Substitutions in a minibinder against AP-2 complex subunit sigma

The target was AP-2 complex subunit sigma: MIRFILLQNRQGKTRLSKWYVYYDDAEKVKLQNEVHRLIVCRDTKHTNFLEFRNYKIIYKRYAGLFFALCVDVSDNELTMLELIHLYVEVLDKYFGNVCELDIVFNFNKAYSIIDEMIVGGEIIETSKQVIINAVKNIELLD

The starting minibinder was: PSAAEVQEQKQILKEVLADQYLEMKEEGLKVSPSIARKMARAIKKEVDSMSEEELQAKLAKFMGKGGRQAIRAYLLGLLAKVKQ

Backbone model:
Amino acid sequence: MIRFILLQNRQGKTRLSKWYVYYDDAEKVKLQNEVHRLIVCRDTKHTNFLEFRNYKIIYKRYAGLFFALCVDVSDNELTMLELIHLYVEVLDKYFGNVCELDIVFNFNKAYSIIDEMIVGGEIIETSKQVIINAVKNIELLD
Amino acid sequence: PSAAEVQEQKQILKEVLADQYLEMKEEGLKVSPSIARKMARAIKKEVDSMSEEELQAKLAKFMGKGGRQAIRAYLLGLLAKVKQ
């Protein structure tokens, strides 16, 4: 299962966070800082995954942000990288050439897209068009 | 400056604007989702299209003395413009 999701800029500011396991606020801060330190200085020669406590971090840089997933060691790294890529594709289609500003100014939509893809740390939807339709349909009812 | 350095400077400008926007929201600024989207797209369009001279002037203004207030004035002016 996915334990948590972080979108962080290069300076370590968390722009989006989803927590599927309970952590208190102090531990969330520690986790955010620790993940940032582990991924920000890695060069392009390193793999996009690393050991993290008793888990794995799967990460990729897109649109000036680091997209990081903390997952069980038994989870498939390639599947998780494809999940990150799917999320970015949905963001790009929804916003048009997505950037950090879009995430910060419209964080509710960024969270809504995540919630269409992942429930309780499990992937529930992988169709880009279904995700976009769901998010846009909610917008039309508002 | 190289193309990569120019892109990094544009990213820094977007980051300082985003940070100040969040701080203003924590202080009670109310912005609807549709207005927030228009603001973000307007900032992106403006910053991405900046000349090197304009970019350096904005960075000097927003990151120098009084920069916090200059950013706030910019964001409030943009908010008013987008609401028209």
């Amino acid at each position: 299962m996915i334990r948590f999701i972080l979108l962080q800029n290069r300076q370590g500011k968390t722009r989006l966070s989803k927590w599927y396991v309970y952590y208190d606020d102090a531990e969330k801060v520690k986790l955010q800082n620790e993940v940032h330190r582990l991924i920000v200085c890695r060069d392009t020669k390193h793999t996009n995954f690393l050991e993290f406590r008793n888990y794995k971090i799967i990460y990729k840089r897109y649109a000036g942000l680091f997209f990081a997933l903390c997952v069980d060691v038994s989870d498939n790294e390639l599947t998780m990288l494809e999940l990150i890529h799917l999320y970015v594709e949905v963001l790009d289609k929804y916003f048009g050439n997505v950037c950090e500003l879009d995430i910060v100014f419209n964080f509710n939509k960024a969270y809504s897209i995540i919630d269409e893809m992942i429930v309780g740390g499990e992937i529930i939807e992988t169709s880009k068009q279904v995700i976009i339709n769901a998010v846009k349909n909610i917008e039309l009812l508002d | 400056p190289s193309a990569a350095e120019v892109q990094e400077q544009k990213q820094i400008l977007k980051e300082v604007l985003a940070d100040q926007y969040l701080e203003m929201k924590e202080e009670g600024l109310k912005v609807s989702p549709s207005i927030a989207r228009k603001m973000a797209r307007a900032i992106k369009k403006e910053v991405d299209s900046m000349s090197e001279e304009e970019l350096q002037a904005k960075l000097a203004k927003f990151m120098g003395k009084g920069g916090r207030q200059a950013i706030r004035a910019y964001l409030l002016g943009l908010l008013a413009k987008v609401k028209q």

All structures and binding changes here reflect a model's prediction for each variant, and none was measured.

Step 1 combined Arg37→Val, Ala40→Met and Arg41→Leu in binder helix 2. Arg37 had touched target Tyr94 and Asn106, Ala40 target Leu101 and Phe105, and Arg41 target Gly96 and Asp102. Predicted affinity fell sharply, so the starting design remained the parent. No reliable binding pose emerged, possibly because the arginines' polar contacts were gone.

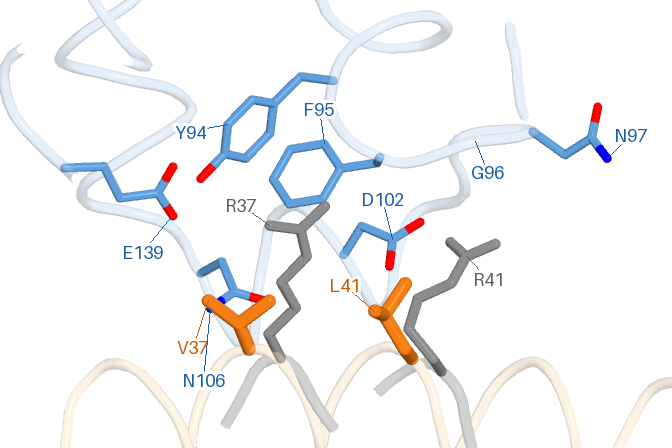
Arg37→Val and Arg41→Leu overlaid on the parent's pose near target Tyr94, Asp102 and Asn106, with old side chains gray, new ones orange and target residues blue. Throughout, dashed lines are the polar contacts of just the one model drawn; a bond that most other predictions lack is treated as absent in the text.

Step 2 made Gln11→Glu in binder helix 1, where the glutamine had hydrogen-bonded to target Glu100. Predicted affinity rose, and the variant became the parent. Glu11 formed a salt bridge with target Arg61, the likely source of the gain. Elsewhere, binder Arg41 let go of target Gly96 and Asp102, while binder Lys44 picked up the Gly96 backbone.

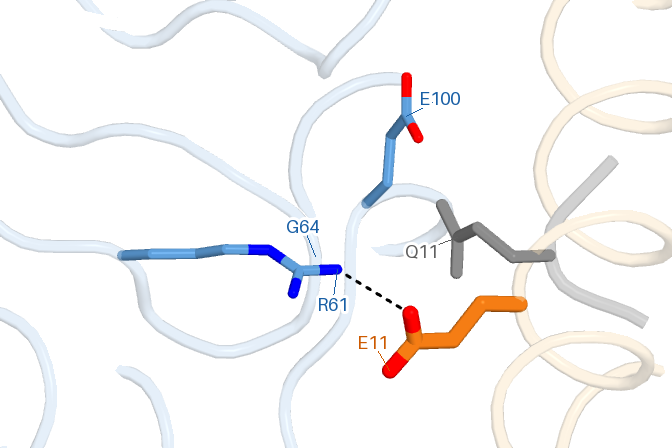
Gln11→Glu beside target Arg61, Gly64 and Glu100.

Step 3 tried Phe62→Ile in binder helix 3, at a position with no lasting target contact. Predicted affinity was essentially unchanged, and the parent was kept. Isoleucine also stayed clear of the target, which probably explained the indifference.

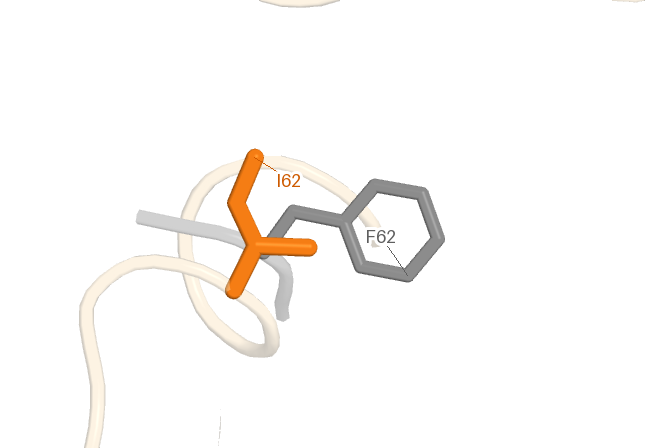
Phe62→Ile, with no target residue close enough to draw.

In step 4, Lys44→Glu replaced a binder lysine that hydrogen-bonded to the target's Gly96 backbone, lay against Cys99 and formed a salt bridge with Asp102. The substitution was predicted to destabilize the complex greatly and was dropped. Glu44 retained only the Cys99 contact. A carboxylate cannot donate the hydrogen bond and was probably repelled by Asp102.

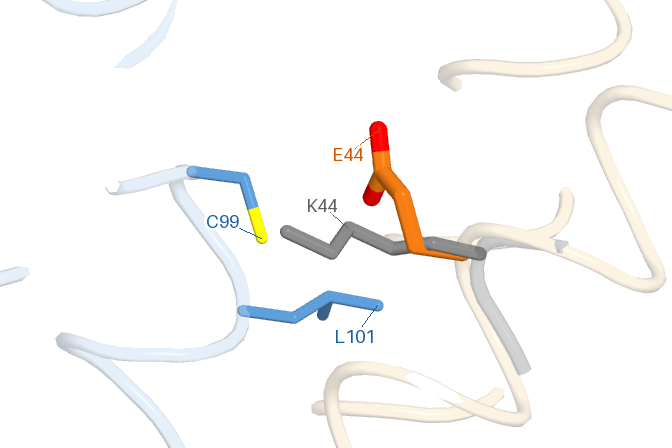
Lys44→Glu near target Cys99 and Leu101, with the parent overlaid on the new pose.

Step 5 brought together Asp19→Leu, Tyr21→Glu and Asp48→Ser. On the target, Asp19 had paired with Lys13 and Arg15, Tyr21 had rested on Phe105, and Asp48 had grazed Asn97. Predicted affinity fell steeply, and the parent stayed. The variant could not be placed with confidence; lost charge pairing or lost aromatic packing could each have contributed.

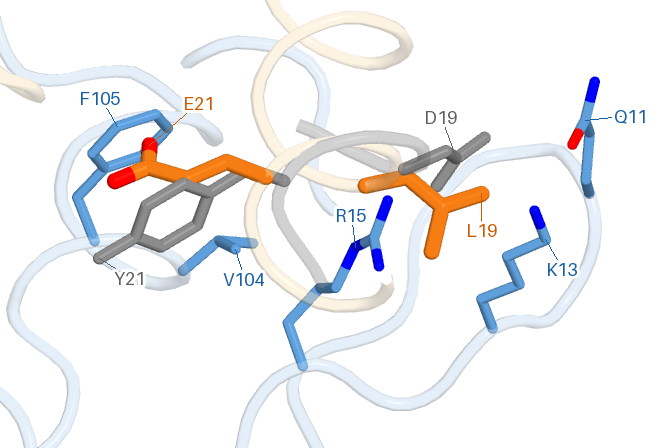
Asp19→Leu and Tyr21→Glu on the parent's pose, near target Lys13, Arg15 and Phe105.

Step 6 tested Lys44→Arg at the binder position touching target Gly96, Cys99 and Asp102. A large fall in predicted affinity left the parent in place. Arg44 still lay against Cys99, but bonded to the backbone of target Asn97 instead of Gly96 and made no bridge to Asp102. Positive charge alone seemed insufficient, perhaps because the broad guanidinium group fitted poorly where lysine's compact amine had sat.

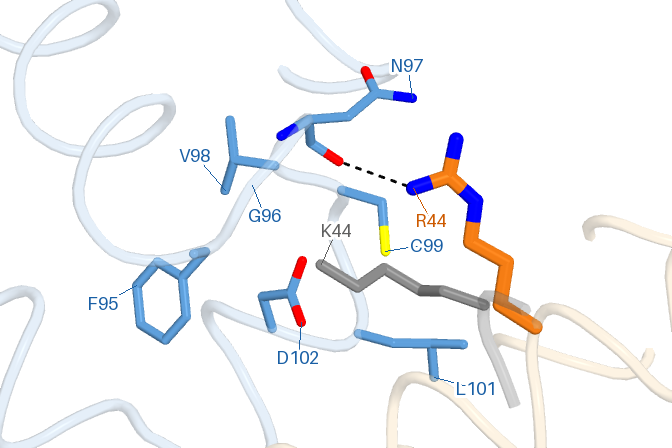
Lys44→Arg among target Gly96, Asn97, Cys99 and Asp102.

In step 7, Lys44→Ala shortened the same side chain, which had reached target Gly96, Cys99 and Asp102. Predicted affinity fell, though less than with glutamate or arginine, and the variant was set aside. Ala44 only brushed target Cys99 and Leu101. Binder Arg41 regained contact with Gly96 and Asp102, which may have cushioned the loss.

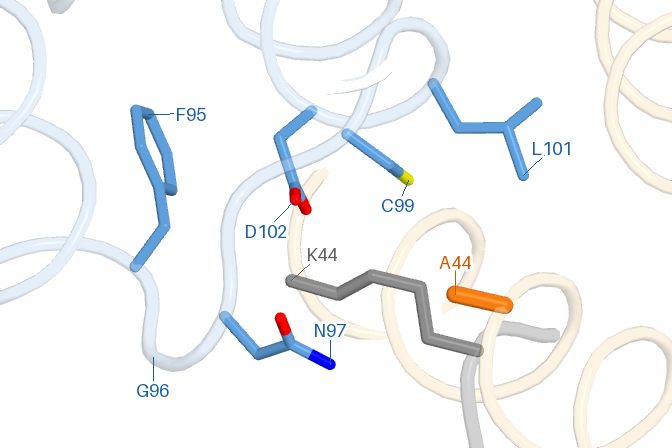
Lys44→Ala near target Gly96, Cys99, Leu101 and Asp102.

Step 8 combined Glu15→His, Ala18→Leu and Lys44→Phe. Binder Glu15 had hydrogen-bonded to target Asn9 and sat near target Glu100, Ala18 had touched target Val104, and Lys44 had held target Gly96, Cys99 and Asp102. The set was predicted to destabilize the complex severely and was discarded. No dependable pose remained to interpret, although losing Lys44 plausibly contributed.

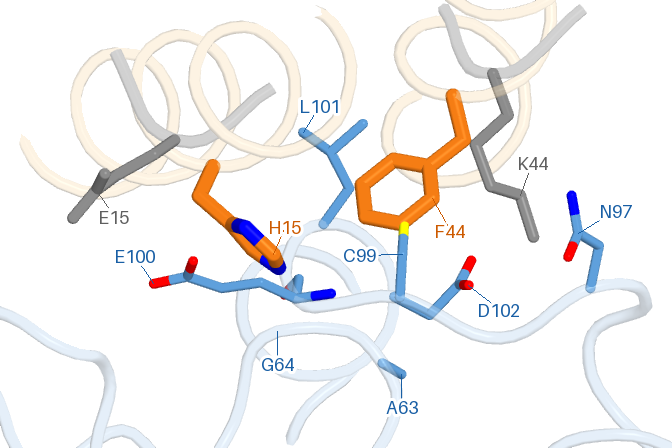
Lys44→Phe and Glu15→His on the parent's pose, near target Cys99, Glu100 and Asp102.

Step 9 made Asp19→Leu alone, at the binder residue paired with target Lys13 and Arg15. Predicted affinity fell far below that of the parent, which was retained. The binder's placement became uncertain, suggesting that these salt bridges anchored helix 1. This substitution could by itself have accounted for step 5.

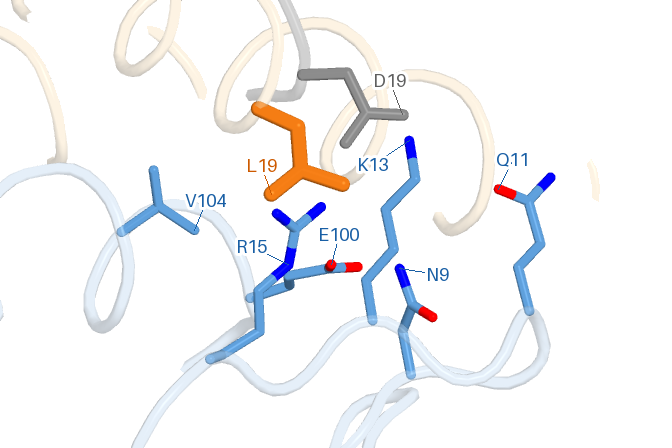
Asp19→Leu on the parent's pose, facing target Lys13 and Arg15.

Step 10 introduced Leu22→Phe where the binder leucine lay against target Val104. Predicted affinity fell, so leucine stayed. Phe22 still touched Val104, but binder Glu8 lost a salt bridge to target Arg10, and binder Glu15 its hydrogen bond to target Asn9. The larger ring may have nudged helix 1 out of position.

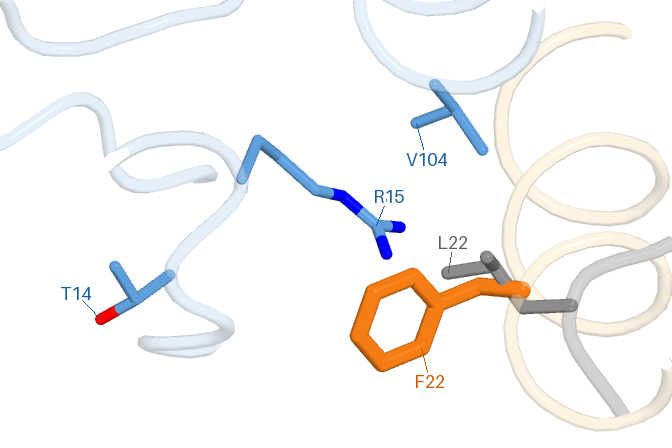
Leu22→Phe beside target Thr14, Arg15 and Val104.

Step 11 joined Tyr21→Asp, Pro33→Phe and Arg37→Ser. Tyr21 had contacted target Phe105, the Pro33 backbone had bonded to target Asn106, and Arg37 had engaged target Tyr94, Asn106 and Glu139. Predicted affinity fell heavily, and none was kept. Without a trustworthy pose, the loss could not be traced to any one substitution.

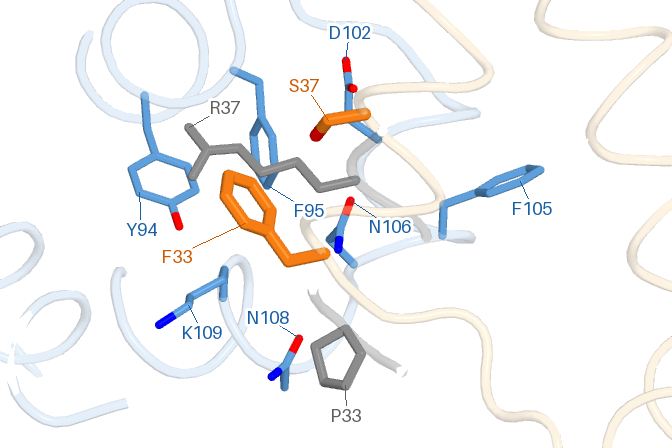
Pro33→Phe and Arg37→Ser on the parent's pose, near target Tyr94, Phe105 and Asn106.

Step 12 made Pro33→Gln, Arg37→Leu and Ala40→Phe, replacing the same proline and arginine along with the alanine against target Phe105. The prediction was a much less stable complex, and the parent carried on. Again no pose was convincing. Loss of Arg37, shared with steps 1 and 11, was a plausible but unisolated cause.

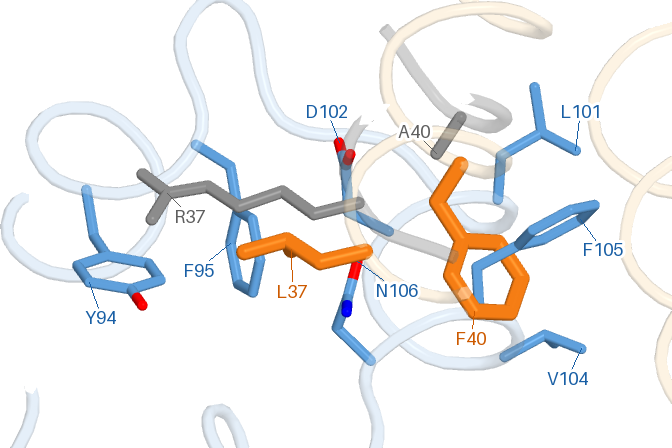
Arg37→Leu and Ala40→Phe on the parent's pose, near target Tyr94, Leu101 and Phe105.

Step 13 combined Lys14→Arg, Val47→Ile and Leu79→Gln. Binder Lys14 had touched target Leu101, while the others, in helices 2 and 4, had no persistent target contact. Together they were predicted to stabilize the complex, and all three entered the parent. Arg14 lay across target Cys99 as well as Leu101, and binder Glu11 gained a salt bridge to target Arg10. Ile47 and Gln79 stayed off the interface, but the contributions could not be separated.

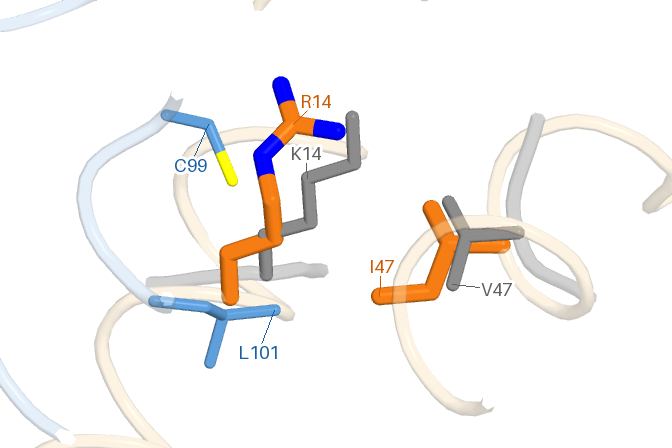
Lys14→Arg and Val47→Ile with target Cys99 and Leu101.

In step 14, Gln9→Lys changed a binder helix 1 residue with no regular partner on the target. Predicted affinity held about level, and the substitution was not adopted. Lysine found no partner either, so its charge probably mattered little.

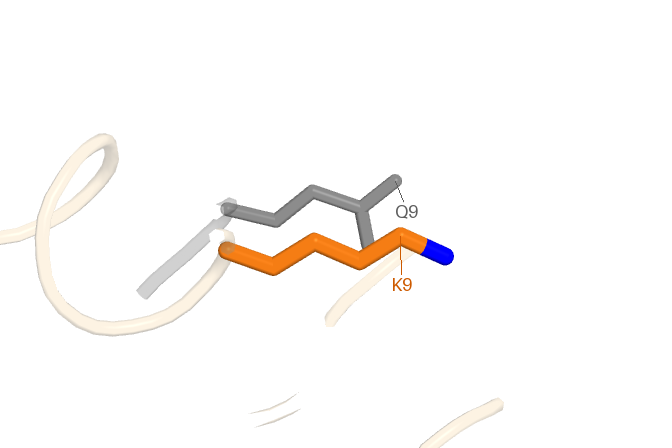
Gln9→Lys, with no target residue within drawing range.

Step 15 tried Glu15→Ser, replacing the binder glutamate that hydrogen-bonded to target Asn9. Predicted affinity rose, making this the parent. Ser15 hydrogen-bonded to target Glu100 and, through its own backbone, to target Arg15. Binder Glu11 lost its bridge to target Arg10 and settled against target Gly64. A small neutral hydroxyl likely suited the neighborhood of Glu100 better than another negative charge.

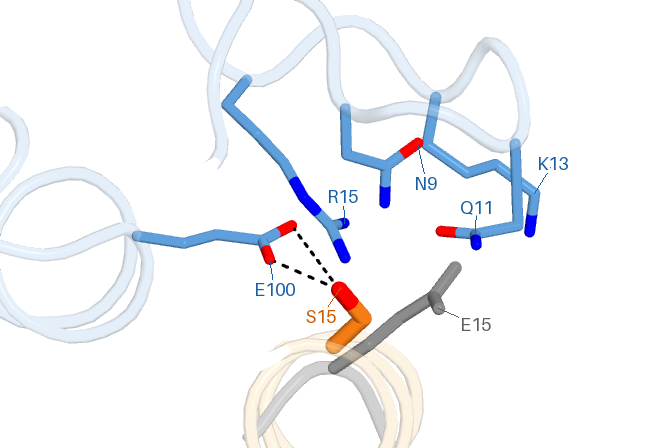
Glu15→Ser among target Asn9, Arg15 and Glu100.

Step 16 placed Ala18→Tyr where the binder's methyl group met target Val104. It was predicted to destabilize the complex strongly and was dropped. No credible pose resulted, probably because the ring had no room where helix 1 ran close to the target.

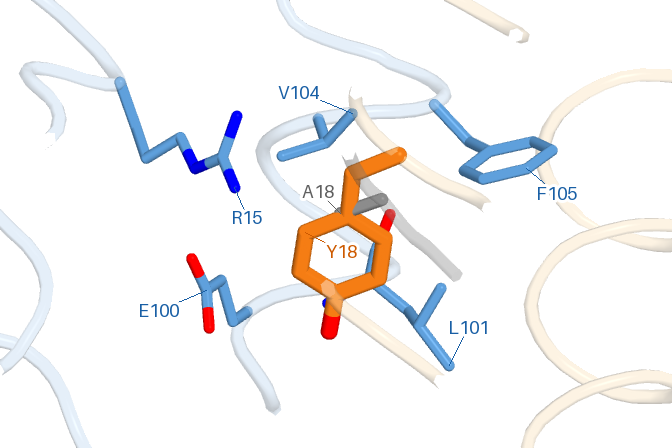
Ala18→Tyr near target Leu101, Val104 and Phe105.

Step 17 tested Ala40→Met alone, at the binder alanine resting on target Phe105. Predicted affinity fell, and alanine was retained. Met40 reached target Leu101, Asp102 and Phe105, but binder Arg37 no longer lay against target Tyr94. The added bulk may have disturbed neighboring packing more than its wider contact could repay.

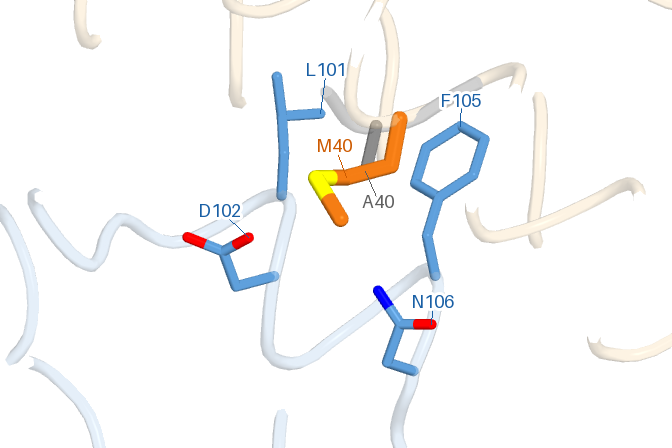
Ala40→Met beside target Leu101, Asp102 and Phe105.

Step 18 combined Leu17→Thr, Arg37→Ile and Lys44→His. Leu17 had skimmed target Leu101, Arg37 had engaged target Tyr94, Asn106 and Glu139, and Lys44 had held target Gly96, Asn97, Cys99 and Asp102. Predicted affinity fell sharply, and the parent stood. Thr17 lost contact, Ile37 only grazed Tyr94 and Asn106, and His44 kept just Cys99. The missing hydrogen bonds and salt bridges of helix 2 were the likely cause.

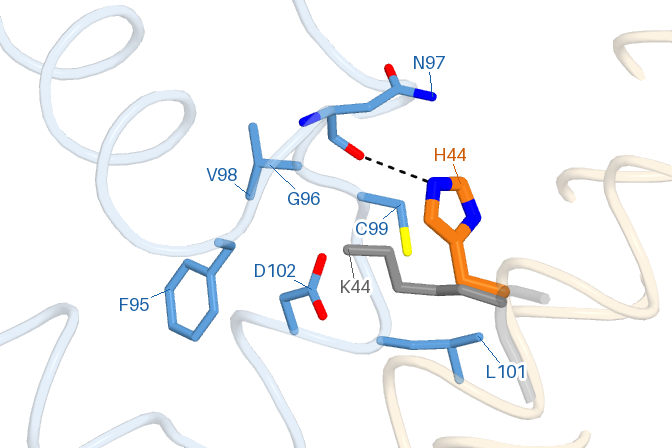
Lys44→His near target Gly96, Asn97, Cys99 and Asp102.

The best design came from step 15 and carried Gln11→Glu, Lys14→Arg, Glu15→Ser, Val47→Ile and Leu79→Gln. Its interface was confidently modelled, and its predicted affinity was far above the start's. Its sequence was: PSAAEVQEQKEILRSVLADQYLEMKEEGLKVSPSIARKMARAIKKEIDSMSEEELQAKLAKFMGKGGRQAIRAYLLGLQAKVKQ

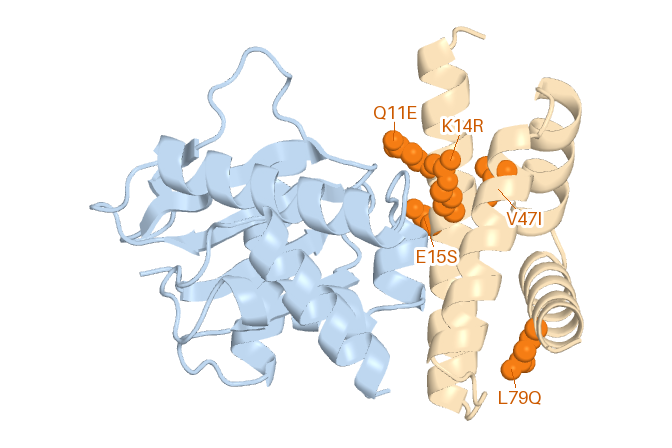
The final complex, with the target pale blue, the binder pale orange and side chains that differ from the start as orange spheres.

Overall, the predictions favored well-matched polar contacts around a snug hydrophobic patch. On binder helix 1, that meant Asp19 facing target Lys13 and Arg15, Glu11 facing target Arg61, and a small neutral Ser15 beside target Glu100. On helix 2, they favored lysine specifically at position 44, for target Asp102 and the nearby loop backbone. Binder Arg37, against target Tyr94 and Glu139, also appeared important, and Arg14 fitted over target Cys99 and Leu101, though neither position was changed alone.

The target's Leu101, Val104 and Phe105 were covered by binder Ala18, Tyr21, Leu22, Ala36, Met39, Ala40 and Ile43. The predictions favored keeping this surface compact and avoiding larger side chains at binder positions 18, 22 and 40. They also argued against removing the charge at 19 or replacing Lys44, even with arginine, while single substitutions away from the interface, at 9 and 62, made little difference.